# Side-chain substitutions in a minibinder against a glycosyltransferase

The target was a glycosyltransferase family 2 protein from Selenomonadaceae.

Target sequence: MPTLAVLILTKNEEQNITRCISSVSFADEVIVVDSGSEDNTCKLAEDLGAKVYHHDMTDSGFAGQRNFALECTKADWVLYLDADEQITPELGVELQNHIKKEPQQAAAIKRINVVMGQLMHHGVYRPDYIMRLFPKNKVRWDGVVHEQAITELPVVRLKSPAHHYCLTSWEQYFAKFDQYTTLMAQKMHEKGKTTNGIAMHLHAIFAFIQMYVLKLGFLDGKMGIILCQYHYFYTLTKYVKLHSLQNKK

Starting binder sequence: GPVRYPTRVPDDTSIARAFLEAVLALLRAARAANPGDSRLARFLDDAISVASDFLEDDNKGEDESFAALWYSSSDEDNTPEDAQALIDDYFDR

Predicted structure:
């Protein structure tokens, strides 16, 4: 049976780390790379049997953290996991079956986002596939924020999901809303993009239709419509801020 | 040779693309039927531009994770301060 190490990046995740580590009890080794937690994250991880390494974020960003984590183990396979993620029991079985076959294949896993306790299947927070499972000697990472896995192996998509606890506070949601609409307006302005009063509303309407109708947001009930309405306003606000920038001299 | 894989693998967007292509085609037909610089022509130009933006984004397959959904630029476009803000957001404190 090939060995498996789970490699977890974390900082200030005391509300999540126990659930994360507890979901991977099937692993031979759990490595936690801490980027400077000031809460109980590291103690909780150690109490659950994880090996905790402290590693400050460098100019290499997230790829640097993932590559550092890779060097902390001699396992045959590595599973990358974020502290706010949870492996489902079905995915745990599927991961072990994949490794047992010793295929020359890396794997992406399906991630279902959890918003205010609800699993999201459609719309803005619909599931994605994320690169997570590799033979240790067949992967490295590059990129600061939008890191990319580099591998020679073909990639297969596993069927069973992980859960991603990405939104638990509306206060945080709206802080990010303000920050990101500001940043995105600046980037659009730097690229020479312009807008006007009609176009900004058309963008917001199209954004809503895309998520609520085309991406089936209506199938996620009350949360589905709420998140699509917020996406409308996120899009509108982004272009309102762009319009303000283009009118400054 | 080695292949670069983004953390998030793009999903299948063929239905959304077909819808946007159809909308764009209808808008362009309407614009061709209304030449010149009328109010309607300017509205149609704006609508075509907007639909084209969404079609371009959909062709790239850019439906990202929670943090990346809000901010879709390459690492090359980020200042060190932008990158640090996004890193802080990802860890979410």
């Amino acid at each position: 049976m090939p060995t498996l190490a789970v490699l977890i990046l974390t900082k200030n995740e005391e509300q999540n780390i126990t659930r994360c580590i507890s979901s991977v009890s099937f692993a031979d080794e759990v490595i936690v790379v801490d980027s400077g937690s000031e809460d109980n994250t590291c103690k909780l991880a150690e109490d659950l049997g994880a090996k905790v390494y402290h590693h400050d974020m460098t100019d290499s960003g997230f790829a640097g953290q993932r590559n550092f984590a890779l060097e902390c183990t001699k396992a045959d396979w590595v599973l990358y996991l974020d502290a706010d993620e949870q492996i489902t029991p079905e995915l745990g079985v599927e991961l072990q079956n994949h490794i047992k076959k010793e295929p020359q294949q890396a794997a992406a896993i399906k991630r279902i986002n959890v918003v205010m306790g609800q699993l999201m299947h459609h719309g803005v927070y619909r599931p994605d596939y994320i690169m997570r499972l590799f033979p240790k000697n067949k992967v490295r990472w590059d990129g600061v924020v939008h890191e990319q896995a580099i591998t020679e192996l073909p990639v297969v998509r596993l069927k069973s999901p992980a859960h991603h606890y990405c939104l638990t506070s509306w206060e945080q949601y709206f802080a990010k809303f303000d920050q990101y609409t500001t940043l995105m307006a600046q980037k659009m302005h730097e690229k020479g993009k312009t807008t006007n009063g009609i176009a900004m509303h058309l963008h917001a309407i199209f954004a809503f239709i895309q998520m609520y109708v085309l991406k089936l947001g209506f199938l996620d009930g009350k949360m589905g419509i709420i998140l699509c309405q917020y996406h409308y306003f996120y899009t509108l606000t982004k272009y309102v801020k762009l319009h303000s920038l283009q009118n400054k001299k | 040779g080695p292949v670069r894989y983004p953390t998030r693998v793009p999903d299948d967007t063929s239905i959304a693309r077909a819808f946007l292509e159809a909308v764009l085609a209808l808008l362009r037909a309407a614009r061709a039927a209304n030449p010149g610089d009328s109010r309607l022509a300017r509205f149609l130009d704006d609508a075509i531009s907007v639909a084209s933006d969404f079609l371009e984004d959909d062709n790239k397959g850019e439906d990202e994770s929670f943090a990346a959904l809000w901010y879709s630029s390459s690492d090359e476009d980020n200042t060190p301060e932008d990158a640090q803000a996004l890193i802080d957001d990802y860890f979410d404190r």

All structures and binding effects described here were predicted by computation rather than measured.

## The strand and the third and fourth helices

The binder bearing p.Tyr5Phe and p.Ala68Ser was predicted to stick to the target about as well as its parent, the starting design. Without the hydroxyl, the strand's Phe5 still lay against target Met131 and Val155 and kept its backbone hydrogen bond to Ala149, but lost Thr151. Position 68 had no steady contact in either form. The binder shifted, and neither substitution was kept.

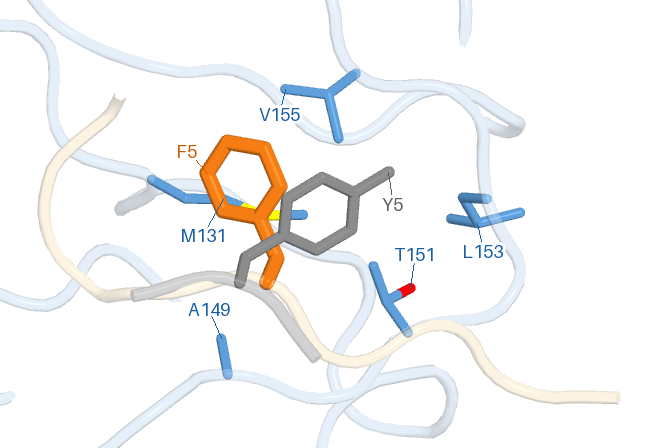
Binder p.Tyr5Phe, with the old side chain in gray, the new one in orange, and target residues including Met131, Thr151 and Val155 in blue. The close-ups each come from a single predicted structure, whose polar contacts are dashed; the text follows the consensus of the predictions, so the two can differ.

The computed binding call for p.Asp63Trp with p.Phe91Lys was a loss. Binder Asp63 had formed a salt bridge with target Arg126, while Phe91 had nestled among target residues including Lys11, Met57 and Phe62. The variant could not be placed reliably, so the loss of either the charge or the ring may have been responsible. The parent stayed.

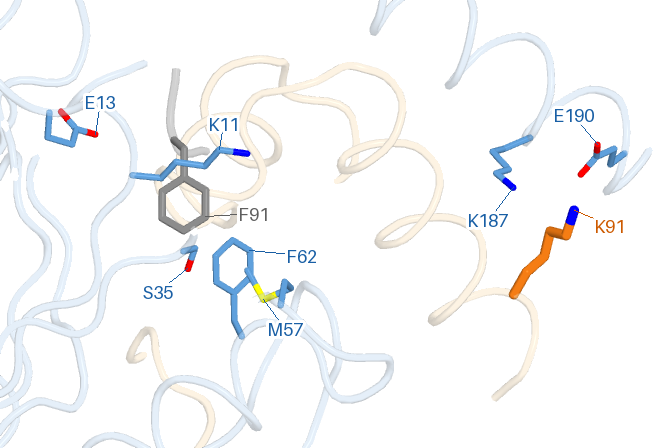
Binder p.Phe91Lys, laid onto the parent's pose, near target Lys11, Met57 and Phe62.

For the p.Phe91Tyr variant, expected binding was on par with the parent's, and it was not retained. The tyrosine, in the fourth helix, kept target Lys11, Met57 and Phe62 while giving up Thr10 and Ser35. A slightly more polar ring apparently served just as well.

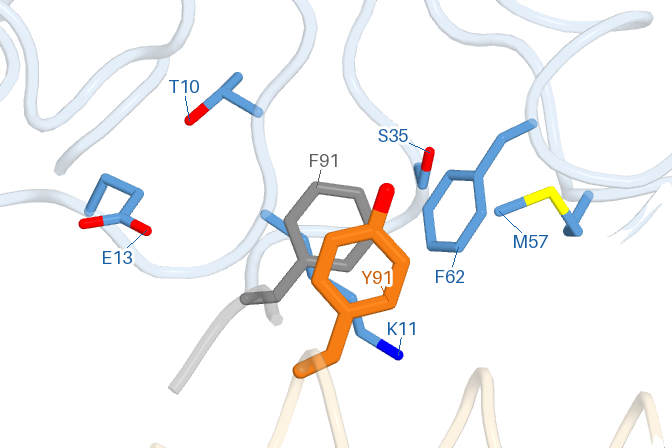
Binder p.Phe91Tyr among target Thr10, Lys11, Ser35, Met57 and Phe62.

## The helical contacts

With p.Ala16Leu, the modelled interaction was essentially undisturbed. In the first helix, the alanine had touched target Leu214, whereas the longer leucine reached Gln210. Binder Phe54 lost its own contact with that glutamine, which suggested a trade of contacts with no net benefit. The parent was unchanged.

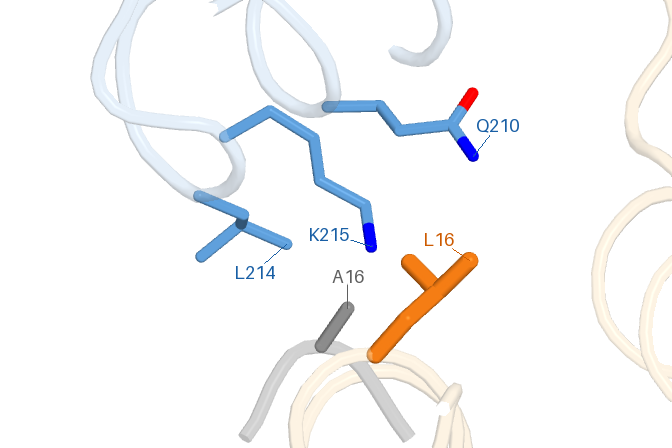
Binder p.Ala16Leu beside target Gln210, Leu214 and Lys215.

The binder carrying p.Val50Leu and p.Ala85Leu was predicted to hold the target far worse than the parent, and was dropped. Val50, in the second helix, had sat against target Ala199, Leu202, His203 and Phe206, while binder Ala85 had only grazed target Gln179. No trustworthy arrangement emerged for the variant. Crowding at the well-surrounded position 50 seemed plausible, although this pair could not settle the cause.

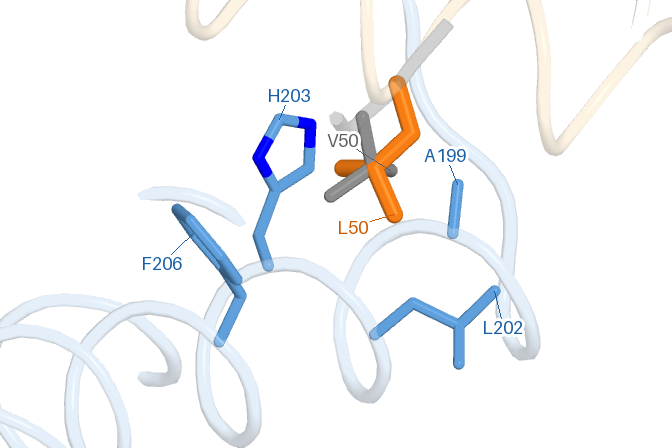
Binder p.Val50Leu with target Ala199, Leu202, His203 and Phe206.

For p.Asp89Leu, the binding prediction was no real change, so the parent stood. In the fourth helix, the aspartate had hydrogen-bonded to target Tyr180. A leucine side chain cannot do that, but this one rested against Tyr180 and neighbouring Gln179, and the backbone bond to target Lys176 survived. Nonpolar contact may have made up for the missing bond.

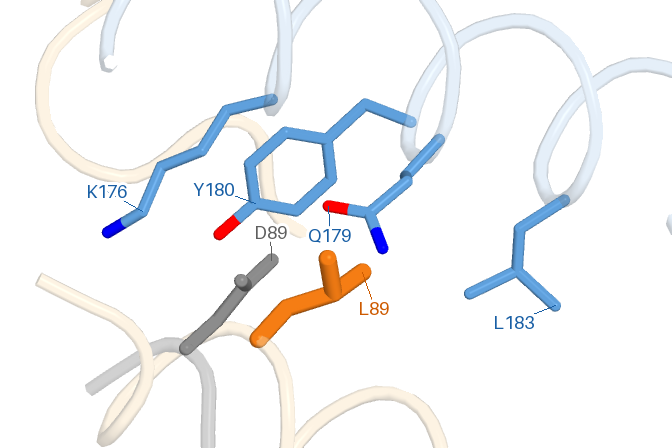
Binder p.Asp89Leu near target Lys176, Gln179 and Tyr180.

The p.Val50His variant was expected to bind far more weakly than the parent and was discarded. Its position on the target was uncertain, but here the loss belonged to position 50 alone. Histidine is bulkier and more polar than valine. Together with the earlier leucine design, this suggested that the space between target Ala199 and Phe206 suited a compact nonpolar side chain.

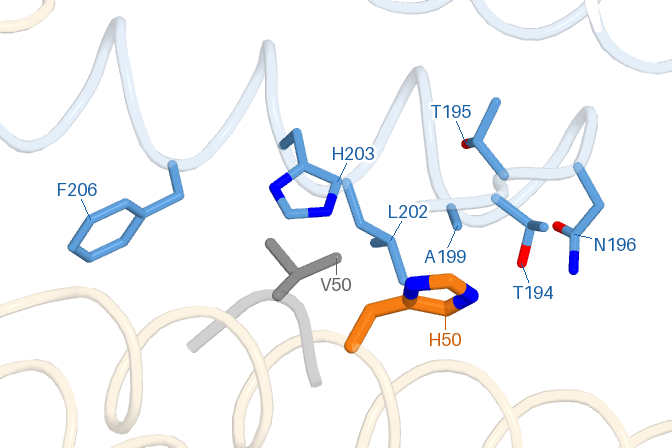
Binder p.Val50His with target residues including Ala199, Leu202, His203 and Phe206.

Together, p.Phe54His and p.Phe66His left the predicted interaction about as strong as before. Binder His54 kept target Phe206 and formed a hydrogen bond to His203, but lost Ala207 and Gln210. In the third helix, His66 retained target Tyr125 and let go of Cys166 and Lys176. The new bond may have offset some lost packing, and neither substitution was carried forward.

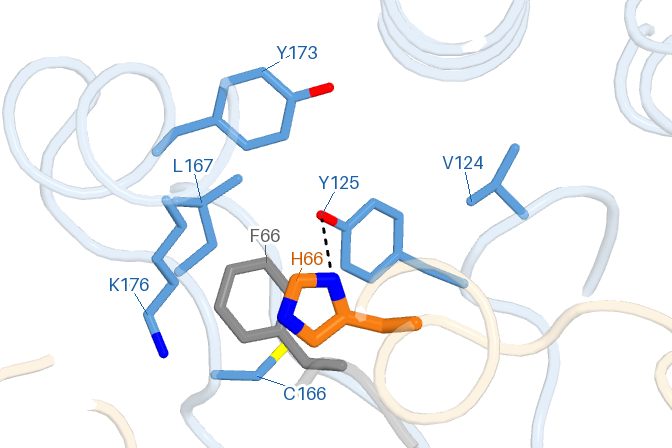
Binder p.Phe66His near target Tyr125, Cys166 and Lys176.

The binder with p.Val9Glu and p.Trp70Leu was modelled as sticking about as well as the parent, which remained in place. In the loop after the strand, Glu9 exchanged packing against target Tyr129 and Met131 for a salt bridge to Arg157, keeping its backbone bond to Tyr129. As the binder moved, its Leu70 kept target Tyr173, lost Tyr180, and picked up Tyr125 and Lys176.

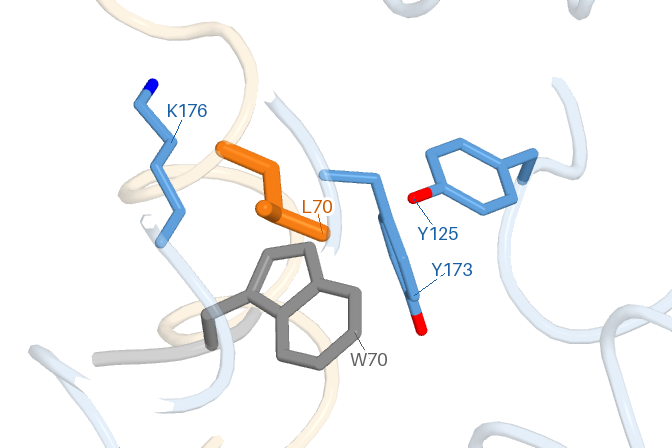
Binder p.Trp70Leu, with the parent laid onto the new pose, beside target Tyr125, Tyr173 and Lys176.

## The fourth helix and the tail

The computed verdict on p.Ile87Leu was little change in binding, and it was set aside. Binder Ile87 had lain against target Met57, Phe62 and Val145, yet in the shifted complex the leucine found no lasting partner. The contacts did not explain why this cost so little.

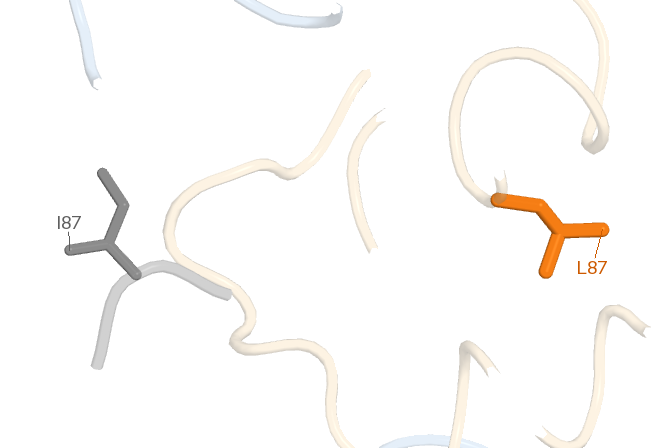
Binder p.Ile87Leu, with the parent laid onto the new pose and no target residue close enough to draw.

For p.Leu86Ile with p.Arg93Ala, binding was expected to roughly match the parent's, and neither was kept. Binder Ile86 held on to target Val145 but lost Tyr180, which binder Ala83 reached as the pose changed, perhaps compensating. At the tail, position 93 made no consistent contact as either arginine or alanine.

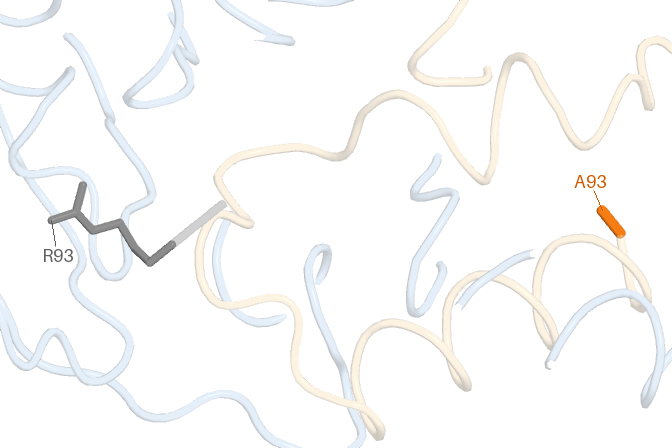
Binder p.Arg93Ala, with the parent overlaid on the new pose and no target residue within drawing distance.

## The second and third helices and their surroundings

After p.Asp46Ser and p.Tyr90Lys, the predicted strength of the interaction was much the same. Binder Asp46 had hydrogen-bonded to target Asn196, which the shorter serine only brushed. Binder Tyr90 had touched target Phe62 and bonded to target Asp82, whereas the lysine lay against Met184. The binder resettled and made other contacts, possibly balancing these losses, and the parent was retained.

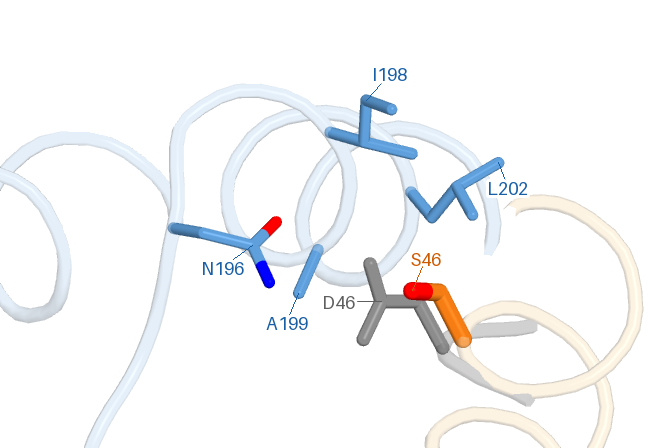
Binder p.Asp46Ser near target Asn196, Ile198, Ala199 and Leu202.

The binder bearing p.Ala47Arg was predicted to stick worse than the parent and went no further. The alanine, about a helical turn from binder Val50, had made only glancing contact with target Leu202. Without a dependable model of the variant the reason remained a guess, but a long, charged side chain probably fitted poorly beside target Ile198 and Leu202.

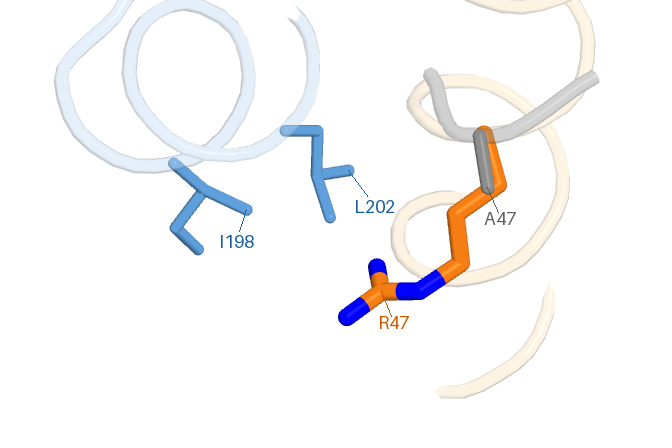
Binder p.Ala47Arg beside target Ile198 and Leu202.

The computed binding call for p.Ser65Leu was a large gain, and this design became the parent. In the third helix, the serine had scarcely reached target Asp128. The leucine instead settled against target Met184 in a shifted complex, where binder Phe66 gained target Val124 and His231, and the backbone of binder Leu69 bonded to target Tyr180. Some contacts went, including the backbone bond between binder Thr7 and target Glu147. Leucine and methionine make a good nonpolar pair, but the benefit probably also reflected the wider rearrangement.

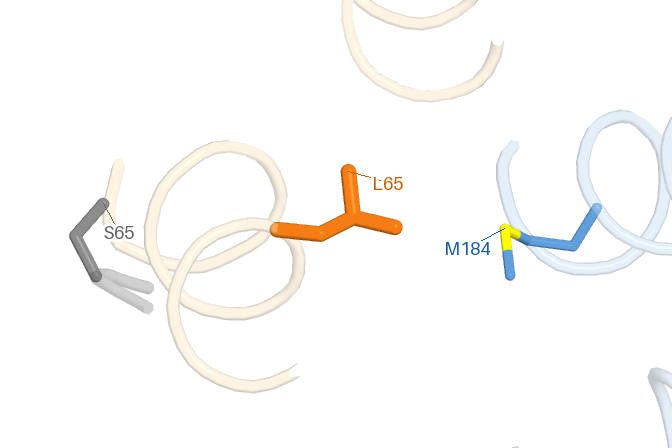
Binder p.Ser65Leu, with the previous parent laid onto the new pose, next to target Met184.

## The loops and the second helix

For the variant adding p.Thr7Leu and p.Phe54His, expected binding was stronger than the parent's, and both were carried forward. Binder Thr7 had engaged target Met131 and Glu147 only through hydrogen bonds. Leu7 paired its backbone with both and also packed against target Arg66, Ile130, Trp141 and Glu147. Binder His54 lost target Ala207, but stayed against His203 and Phe206 and added a hydrogen bond to His203. The new leucine packing was an appealing explanation, though neither substitution was tried alone.

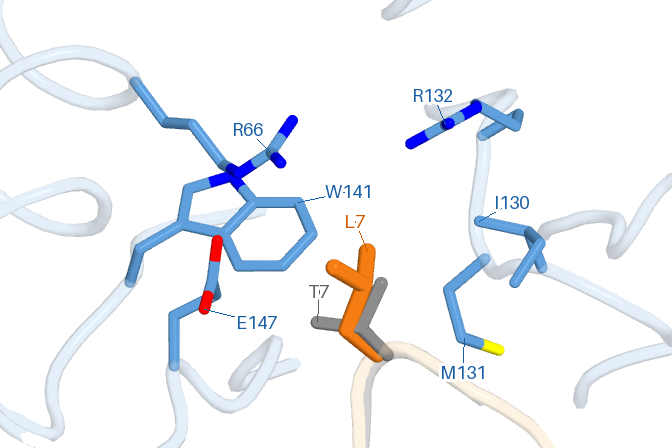
Binder p.Thr7Leu among target Arg66, Ile130, Met131, Trp141 and Glu147.

With p.Asp77Ala, the modelled interaction was largely undisturbed, and the substitution was not adopted. Binder Asp77, in the loop before the fourth helix, had sat near the like-charged target Glu13. Alanine removed that pairing and only skimmed target Phe62, so any repulsion had probably been minor.

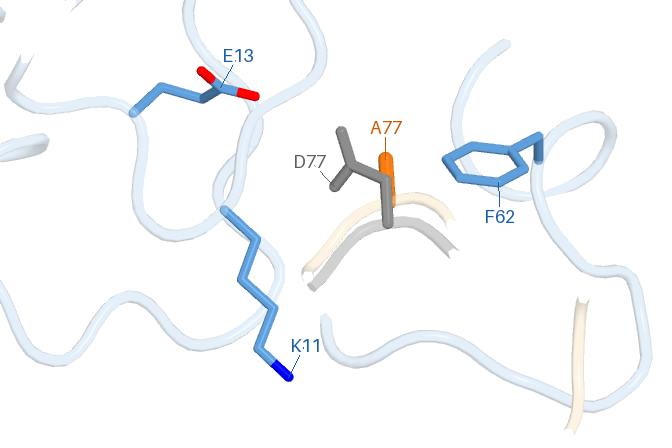
Binder p.Asp77Ala near target Lys11, Glu13 and Phe62.

## The whole interface

The best design combined p.Thr7Leu, p.Phe54His and p.Ser65Leu. It was predicted to bind far better than the starting binder, and its interface was modelled with confidence.

Final binder sequence: GPVRYPLRVPDDTSIARAFLEAVLALLRAARAANPGDSRLARFLDDAISVASDHLEDDNKGEDELFAALWYSSSDEDNTPEDAQALIDDYFDR

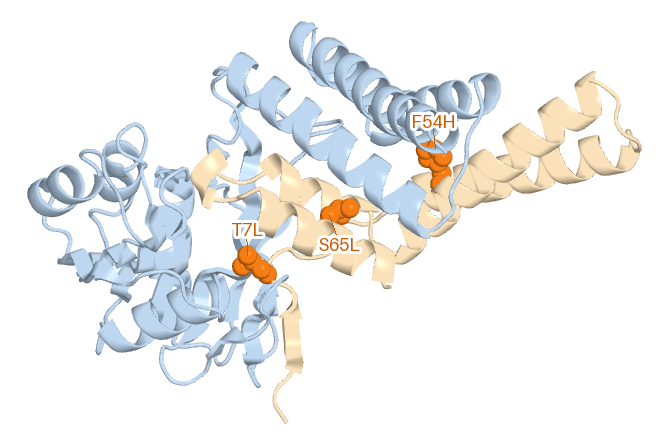
The final complex, with the target in pale blue, the binder in pale orange, and side chains that differ from the start as orange spheres.

The predictions favored a binder whose strand and following loop made backbone hydrogen bonds with target Tyr129, Met131, Glu147, Ala149 and Thr151. Along that stretch, either tyrosine or phenylalanine appeared acceptable at binder position 5. Leucine at 7, reaching target Ile130 and Trp141, was favored in combination with a histidine at 54 that bonded to target His203.

The clearest single preference was for leucine over serine at binder position 65, facing target Met184. In the final arrangement, binder Phe66 and Trp70 met a largely aromatic target surface including Tyr173, Tyr180 and Tyr234. Binder Ile87 and Phe91 had left their starting partners to lie against target Met184 and Lys187, so the tolerance seen earlier in the fourth helix may not carry over to this pose.

Against the target helix bearing Leu202 and Phe206, the predictions favored small nonpolar side chains at two binder positions: alanine at 47 and valine at 50. They argued against bulkier replacements there, and against giving up the Asp63 salt bridge and the Phe91 ring together.